Designing a nanobody against a plant BAG domain

The target is a BAG domain-containing protein from flowering plants, possibly just one domain of it. Its site is a helical surface that mixes hydrophobic side chains with polar and charged ones.

Target sequence: MRKNSRIQSAHRAISSVTMEVDKLAEQVSAIEKSISSGIKVPEVQITTLIEMLMRQALKLDSISAEGDATSLKNLQGKRVQKCVETLDVLKISNAKVKPVIVTTKWETFDPPRALAQWEIFD

Starting nanobody: EVQLVESGGGQVETGGSLRLSCQASGSAGVLVGEAWFRQRPGKEREFVATIMGASYNGTYGSSVKGRFTISRDNAKSTVYLQMNSLKPEDTAVYYCYATEFARWSWGQGTQVTVSS

Here is the predicted structure of the unmutated complex.
């Protein structure tokens, strides 16, 4: 039995986690862009991503990696950690984003100036 | 190697409180991130809470938000999970999970049993 069978099995498992982390990292980037553009996201979207990333950390921990697979496993672990750290910071930034409503419907001759009183609440 | 030791589990009635502790020892400097997971009977491990950066600023799973609080005491290298308003559904083995510079560690688990 070639020793490569265990290494190939670890590589496949790490590849599966890598694909999931890639998908989650894209969502982190999308949230980061939304918040930086002044668009508030639901907090549950951020906390759900954190939970999904922590589940990938759990999967990585279960993989027994040897040889070259060890460095690949460690790389994905660092990516998960960075993503969770980023989301934690974004949760704070997101809380500071104010909702904005723009009222545009009116057909009268002179609109009232007091539209600011009709801002959306959280 | 970082070793994590959980304590504070036990049996409590519905509505009661428990405080779990997870103490880190070994080669640890400052832990980078800490989390709690739990495994309820017949279910897979599930996320409970995590803390990054300042203590008391945690992120929680929806089933425990508002009832559980994660915090950190850096002087003692310890992370806590304060569990209030406990329900029978909270019965599980609770696991501490920590990373120290890309090194992953689990505690042995501590049993929490919430009786009716």
């Amino acid at each position: 039995m070639r020793k490569n069978s265990r290494i190939q099995s670890a590589h496949r498992a790490i590849s599966s986690v890598t694909m999931e982390v890639d998908k989650l990292a894209e969502q982190v980037s999308a949230i980061e862009k939304s918040i930086s553009s002044g668009i508030k996201v639901p907090e549950v979207q951020i906390t759900t991503l954190i939970e999904m990333l922590m589940r990938q950390a759990l999967k990585l921990d279960s993989i027994s990696a040897e040889g070259d697979a060890t460095s690949l496993k460690n790389l994905q672990g660092k990516r998960v950690q960075k993503c969770v750290e980023t989301l934690d910071v974004l949760k704070i930034s997101n809380a500071k984003v104010k909702p904005v409503i723009v009222t545009t419907k009116w057909e009268t001759f002179d609109p009232p100036r007091a539209l600011a009183q009709w801002e959306i609440f959280d | 190697e970082v070793q994590l030791v959980e304590s504070g589990g036990g049996q409590v009635e519905t509505g009661g409180s428990l405080r779990l502790s997870c103490q880190a020892s070994g080669s640890a400097g400052v832990l980078v991130g800490e989390a709690w997971f739990r495994q309820r009977p017949g279910k897979e491990r599930e996320f409970v809470a995590t803390i990054m950066g300042a203590s008391y600023n945690g992120t929680y799973g929806s089933s425990v938000k508002g009832r559980f609080t994660i915090s950190r005491d850096n002087a003692k290298s310890t992370v806590y999970l304060q569990m209030n308003s406990l329900k029978p559904e909270d019965t599980a083995v609770y696991y501490c999970y920590a990373t120290e510079f890309a090194r992953w560690s689990w505690g042995q688990g501590t049993q929490v049993t919430v009786s009716s």

Numbering runs sequentially along each chain, without an antibody scheme. Every structure and binding effect described here is computed rather than measured.

At the outset, the binder's framework residues Phe37, Arg45, Phe47 and Trp106 cover target Met54 and Leu58. Its CDR1 loop meets target Gln81, CDR2 reaches Val84 and Lys91, and CDR3 lies against Ala57 and Lys78. Each design is made from, and compared with, the best so far, called the working design. Substitutions are always in the binder.

Q: Do Val32 to Glu and Thr50 to Asn make a better binder?

A: No, a worse one is predicted. Val32 originally rests on target Gln81 and Thr50 grazes target Ile50, but the variant has no reliable pose. One possible cause is repulsion between Glu32 and the target's nearby Glu85.

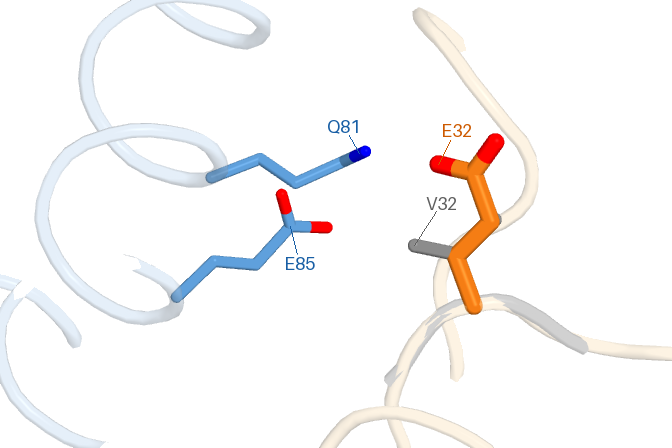
Val32 to Glu, overlaid on the earlier pose, with the old side chain gray, the new one orange, and target Gln81 and Glu85 blue. Only one of the repeated predictions is pictured each time, with dashes for its possible hydrogen bonds; the text follows the consensus of the predictions, so the two can differ.

Q: Could you tell me whether Gly58 to Asp with Ala102 to Asp loses or gains affinity?

A: It loses predicted affinity. Beforehand, the Gly58 backbone hydrogen-bonds to target Lys91 and Ala102 lies against target Lys78. The variant cannot be placed with confidence, so a nearby lysine seems insufficient reason to add an acid.

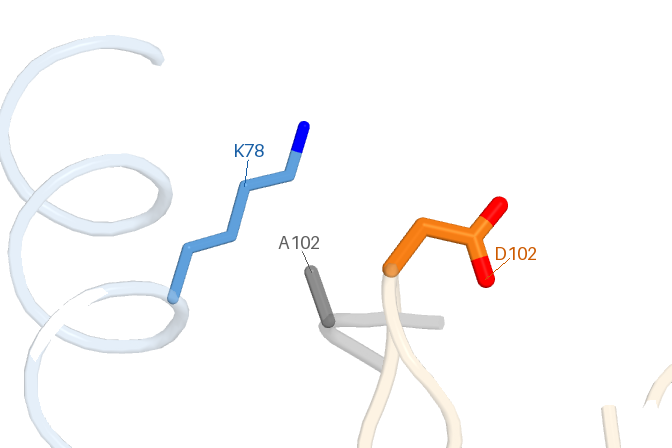
Ala102 to Asp beside target Lys78.

Q: True or false: Asn57 to Ile, Thr99 to Leu and Ala102 to Gly together favor binding.

A: True, by prediction, and this becomes the working design. Where Asn57 and Thr99 make only glancing contacts, Ile57 lies against target Lys91 and bonds to it through the backbone, while Leu99 rests on target Gln81. Gly102 trades contact with target Lys78 for a backbone hydrogen bond to Gln81. Binder Val32 also gains contact with target Glu85, and binder Ser55 with Asp88 and Ile92, suggesting that the loops settle closer.

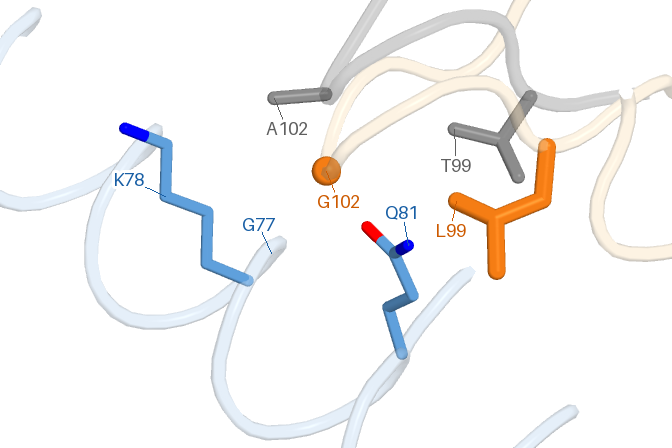
Ala102 to Gly and Thr99 to Leu near target Gly77, Lys78 and Gln81.

Q: Do Ala54 to His, Leu99 to Thr and Gly102 to Leu improve the binder?

A: No, it is predicted to be far worse, with no dependable pose. The substitutions may disturb the Ala54 backbone bond to target Asp88, or the hold of Leu99 and Gly102 on target Gln81.

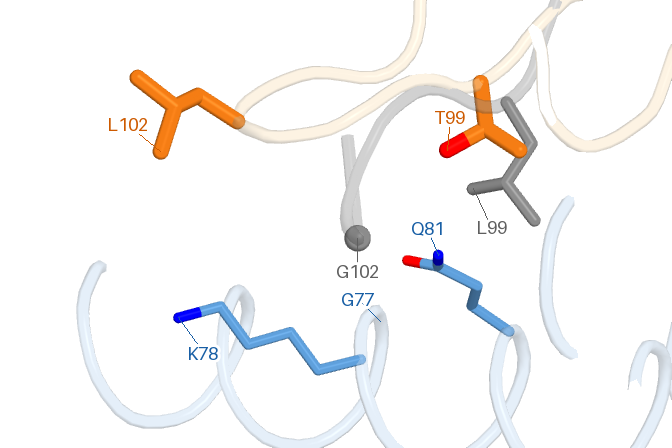
Gly102 to Leu and Leu99 to Thr, overlaid on the earlier pose, near target Lys78 and Gln81.

Q: Is affinity lost or gained with Gly53 to Ile and Gly102 to Asp?

A: Computed affinity is lost. Position 53 only brushes target Asp88 either way. Asp102 contacts target Lys78 but gives up the backbone bond to Gln81. Binder Phe101 picks up such a bond, so the contacts do not fully explain the loss.

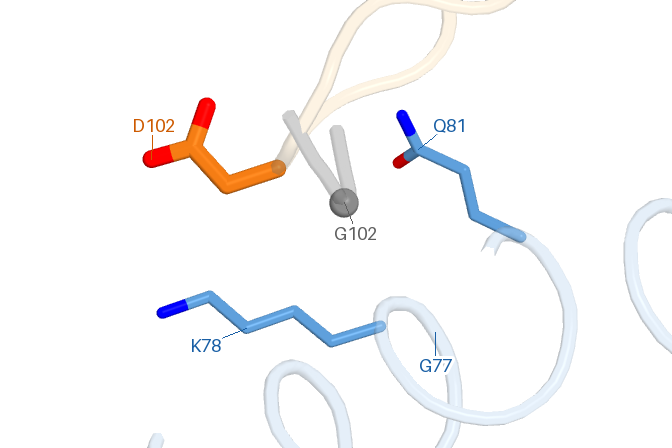
Gly102 to Asp near target Gly77, Lys78 and Gln81.

Q: True or false: Ala54 to Gln with Ser55 to Glu favors binding.

A: False; it is expected to disfavor binding strongly, and no clear pose emerges. Both original residues hydrogen-bond to target Asp88 through the backbone, and Ser55 adds a side-chain bond while touching target Ile92. Glutamate removes that hydroxyl and plausibly repels Asp88.

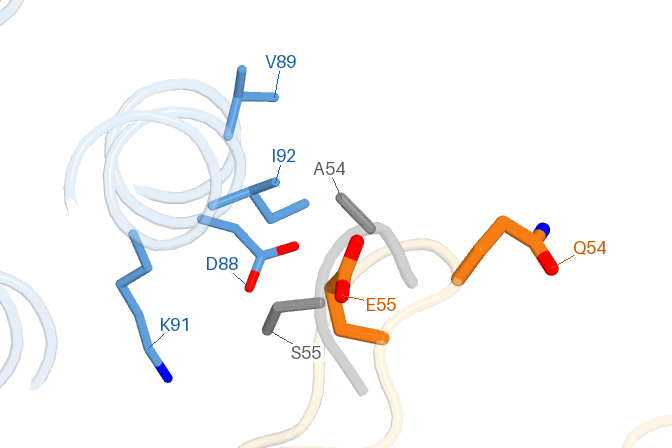
Ser55 to Glu and Ala54 to Gln near target Asp88, Lys91 and Ile92.

Q: Do Glu100 to Leu, Phe101 to Asn and Trp104 to Tyr make a better binder?

A: No, the prediction is about the same, and the working design stays. Leu100 gains only a faint touch on target Gln81, while Asn101 gains a backbone bond to it. Tyr104 keeps tryptophan's contact with target Ala57 but loses Met54. These changes may cancel.

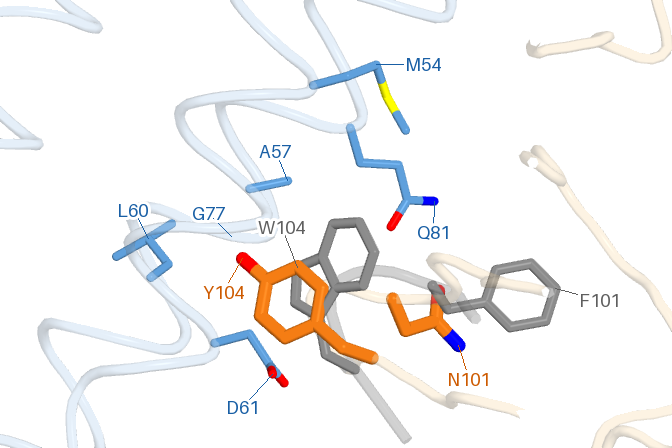
Trp104 to Tyr and Phe101 to Asn near target Met54, Ala57 and Gln81.

Q: Does Gly53 to Phe with Thr59 to Leu lose or gain affinity?

A: It loses modelled affinity. The extra bulk adds little: position 53 still skims target Asp88, and position 59 still meets target Thr47 and Ile50. Binder Ile57 loses its backbone bond to target Lys91, which may outweigh new CDR3 contacts with target Met54 and Gln81.

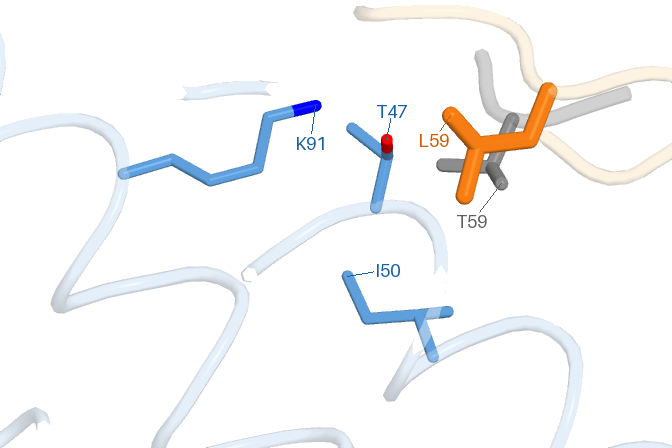
Thr59 to Leu among target Thr47, Ile50 and Lys91.

Q: True or false: Thr59 to Ser with Gly102 to Pro favors binding.

A: False; predicted binding is essentially unaffected, and neither is kept. Ser59 exchanges packing against target Thr47 and Ile50 for a hydrogen bond to Lys91. Pro102 loses the backbone bond to target Gln81 and Leu99 loses its packing there, but binder Phe101 bonds to it instead. The trade appears even.

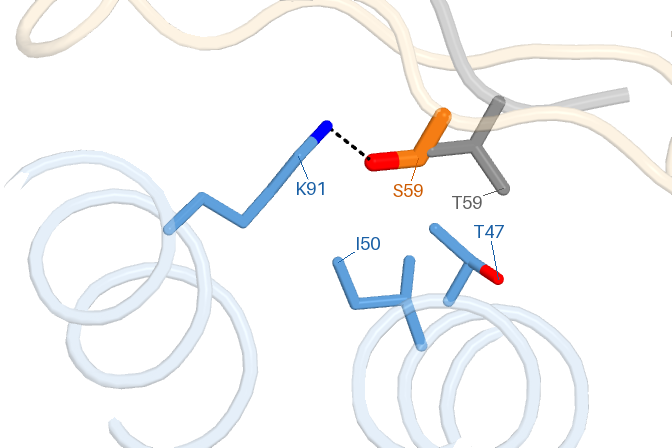
Thr59 to Ser among target Thr47, Ile50 and Lys91.

Q: Do Thr59 to Ile and Trp104 to Tyr make a better binder?

A: No, a far worse one is predicted, without a trustworthy pose. The originals touch target Thr47 and Ile50, and Met54 and Ala57, respectively. Since Tyr104 is tolerated in an earlier design, suspicion falls on Ile59 or the combination.

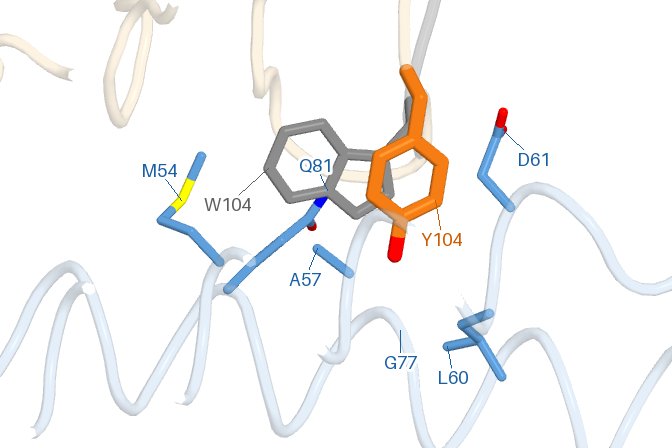
Trp104 to Tyr near target Met54, Ala57 and Asp61.

Q: Can you tell whether Phe101 to Asn with Gly102 to Tyr loses or gains affinity?

A: Neither, by prediction, so the working design stands. Position 101 remains marginal, while Tyr102 keeps the backbone bond to target Gln81 and leans on both it and Lys78. Position 102 can apparently accommodate a large side chain.

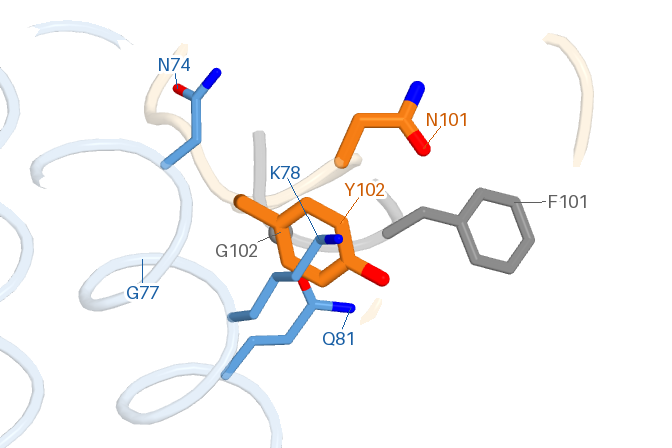
Gly102 to Tyr and Phe101 to Asn near target Lys78 and Gln81.

Q: True or false: Val32 to Ile, Met52 to Leu and Ile57 to Ser together favor binding.

A: True in the model, and all three are carried forward. Ile32 retains valine's contacts with target Gln81 and Glu85. Leu52 adds target Ile50 to Val84 and Asp88, perhaps fitting that partly hydrophobic patch better. Ser57 replaces packing and a backbone bond with a side-chain hydrogen bond to target Lys91. New backbone bonds also join binder Gly53 to target Asp88 and binder Glu100 to target Gln81.

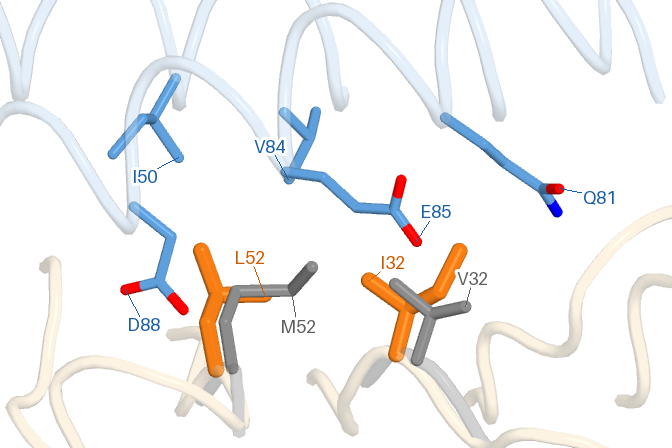
Met52 to Leu and Val32 to Ile near target Ile50, Gln81, Val84 and Asp88.

Q: Do Ile32 to Leu and Ser57 to Gly improve the binder?

A: No, it is predicted to be worse. Leu32 keeps the same partners, but Gly57 loses the hydrogen bond to target Lys91, and binder Glu100 loses its bond to target Gln81. Those missing bonds are a plausible cause.

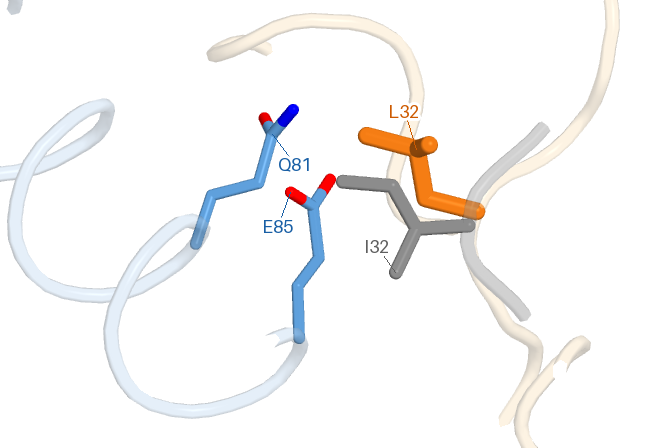
Ile32 to Leu beside target Gln81 and Glu85.

Q: Is affinity lost or gained with Leu52 to Phe and Ser57 to Pro?

A: Predicted affinity falls sharply, and the pose is uncertain. Phenylalanine may crowd the space Leu52 fills against target Ile50, Val84 and Asp88. Proline lacks the hydroxyl that bonds to target Lys91, and it constrains the backbone.

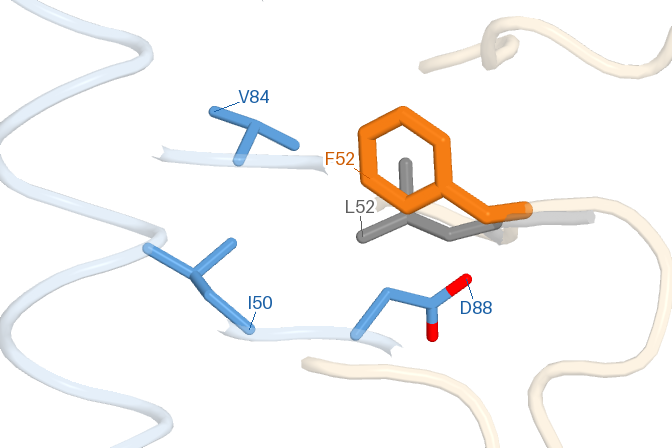
Leu52 to Phe, overlaid on the earlier pose, near target Ile50, Val84 and Asp88.

Q: True or false: Leu31 to Ile with Trp104 to Ser favors binding.

A: True, with a large predicted gain, and both join the working design. Position 31 has no lasting target contact before or after. Trp104 spreads across target Ala57, Gly77, Val80 and Gln81, whereas Ser104 hydrogen-bonds to target Asp61. A small polar partner for that acid probably suits better than broad contact, although an indirect effect of Ile31 remains possible.

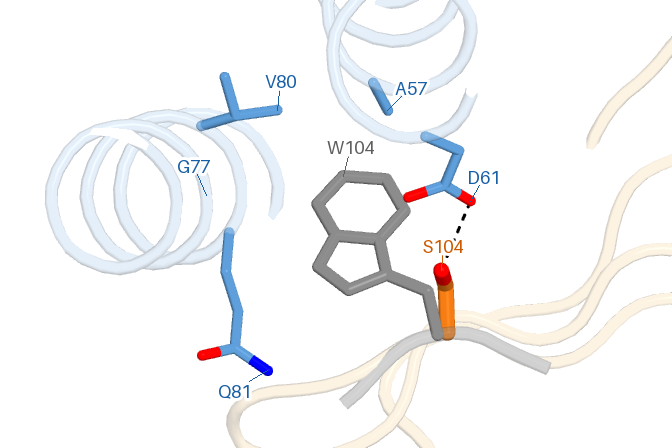
Trp104 to Ser near target Ala57, Asp61, Val80 and Gln81.

Q: Do Phe101 to Tyr and Ser104 to Ile make a better binder?

A: No, a much worse one is expected. Either ring at 101 only grazes target Gln81. Ile104 brushes target Ala57 and loses the hydrogen bond to Asp61, which supports the inference that this bond matters.

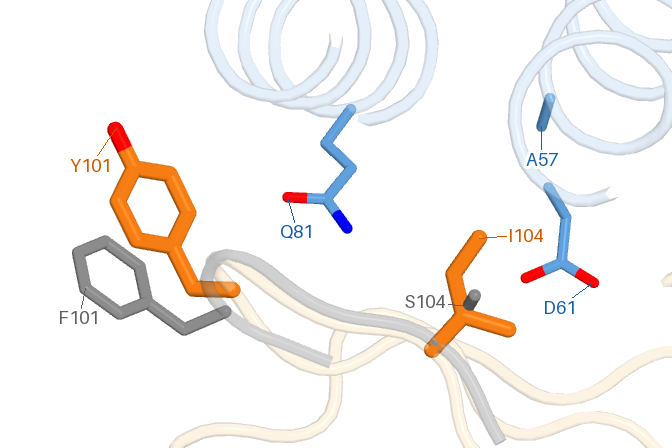
Ser104 to Ile and Phe101 to Tyr near target Ala57, Asp61 and Gln81.

Q: Does Gly58 to Met with Glu100 to His lose or gain affinity?

A: It loses computed affinity. His100 preserves the backbone bond to target Gln81, and position 58 shifts its faint contact from target Lys91 to Thr47. Binder Leu52, Ala54 and Thr59 lose packing against target Val84, Asp88 and Ile50, respectively, suggesting a poorer CDR2 fit despite gains at binder Ile32 and Ser57.

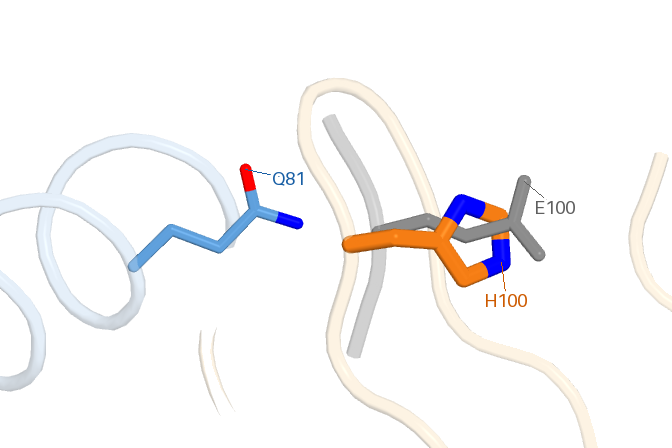
Glu100 to His beside target Gln81.

Q: True or false: Gly33 to Ala with Ala54 to Lys favors binding.

A: True, the model predicts, and both are kept. Ala33 reaches target Met54, where glycine makes no steady contact. Binder Lys54 preserves the packing and backbone bond at target Asp88 and adds a salt bridge to Glu85. Binder Thr50 also settles against target Met54. Both charge pairing and fuller hydrophobic cover may contribute.

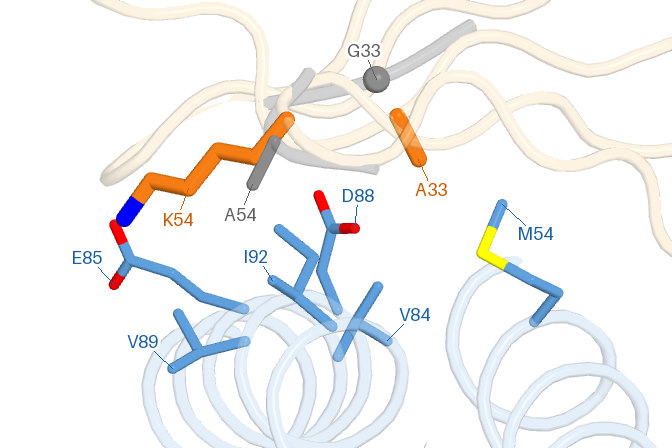
Ala54 to Lys and Gly33 to Ala near target Met54, Glu85 and Asp88.

Q: Do Ile32 to His and Phe101 to Tyr make a better binder?

A: No, a far worse one is predicted, with no convincing pose. Ile32 sits against target Gln81, Val84 and Glu85, where a polar ring may fit badly. Phe101 now rests on target Lys78, so tyrosine could share the blame.

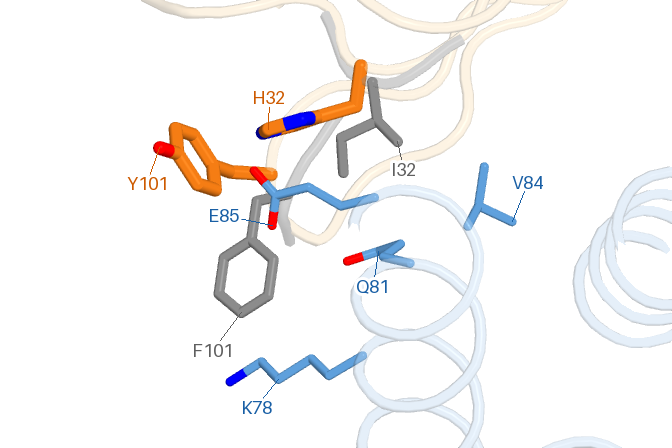
Ile32 to His and Phe101 to Tyr, overlaid on the earlier pose, near target Lys78, Gln81, Val84 and Glu85.

The best design overall is the one completed by Gly33 to Ala and Ala54 to Lys. It also carries Ile31, Ile32, Leu52, Ser57, Leu99, Gly102 and Ser104. It is predicted to bind far better than the start, with a confidently modelled interface.

Final nanobody: EVQLVESGGGQVETGGSLRLSCQASGSAGVIIAEAWFRQRPGKEREFVATILGKSYSGTYGSSVKGRFTISRDNAKSTVYLQMNSLKPEDTAVYYCYALEFGRSSWGQGTQVTVSS

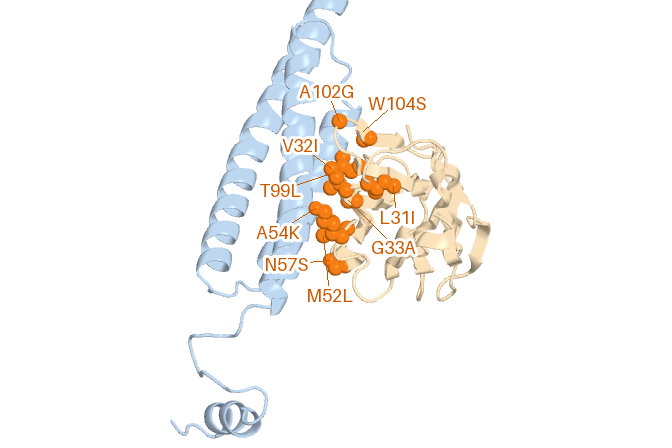
The final complex, with the target pale blue, the binder pale orange and side chains that differ from the start as orange spheres.

The predictions favor a binder that covers target Met54 and Leu58 with aromatic residues (Phe37, Phe47, Tyr97 and Trp106), helped by Ala33, Arg45 and Thr50. They favor aliphatic side chains at 32 and 52, with isoleucine against target Gln81, Val84 and Glu85, and leucine against target Ile50 and Asp88.

Around that core, they favor a partner for each of three target acids: binder Ser104 for Asp61, Lys54 for Glu85, and the Ser55 hydroxyl and the backbone of 53 to 55 for Asp88. The CDR3 backbone bonds to target Gln81, and binder Ser57 rests against target Lys91.

The predictions count against designs with acids at binder positions 32, 55, 58 or 102, larger residues replacing Gly53 or Gly58, rings at 32 or 52, glycine or proline at 57, leucine or isoleucine at 59, tyrosine at 101, or isoleucine at 104. Because the substitutions all come in groups, each preference at a single position remains an inference.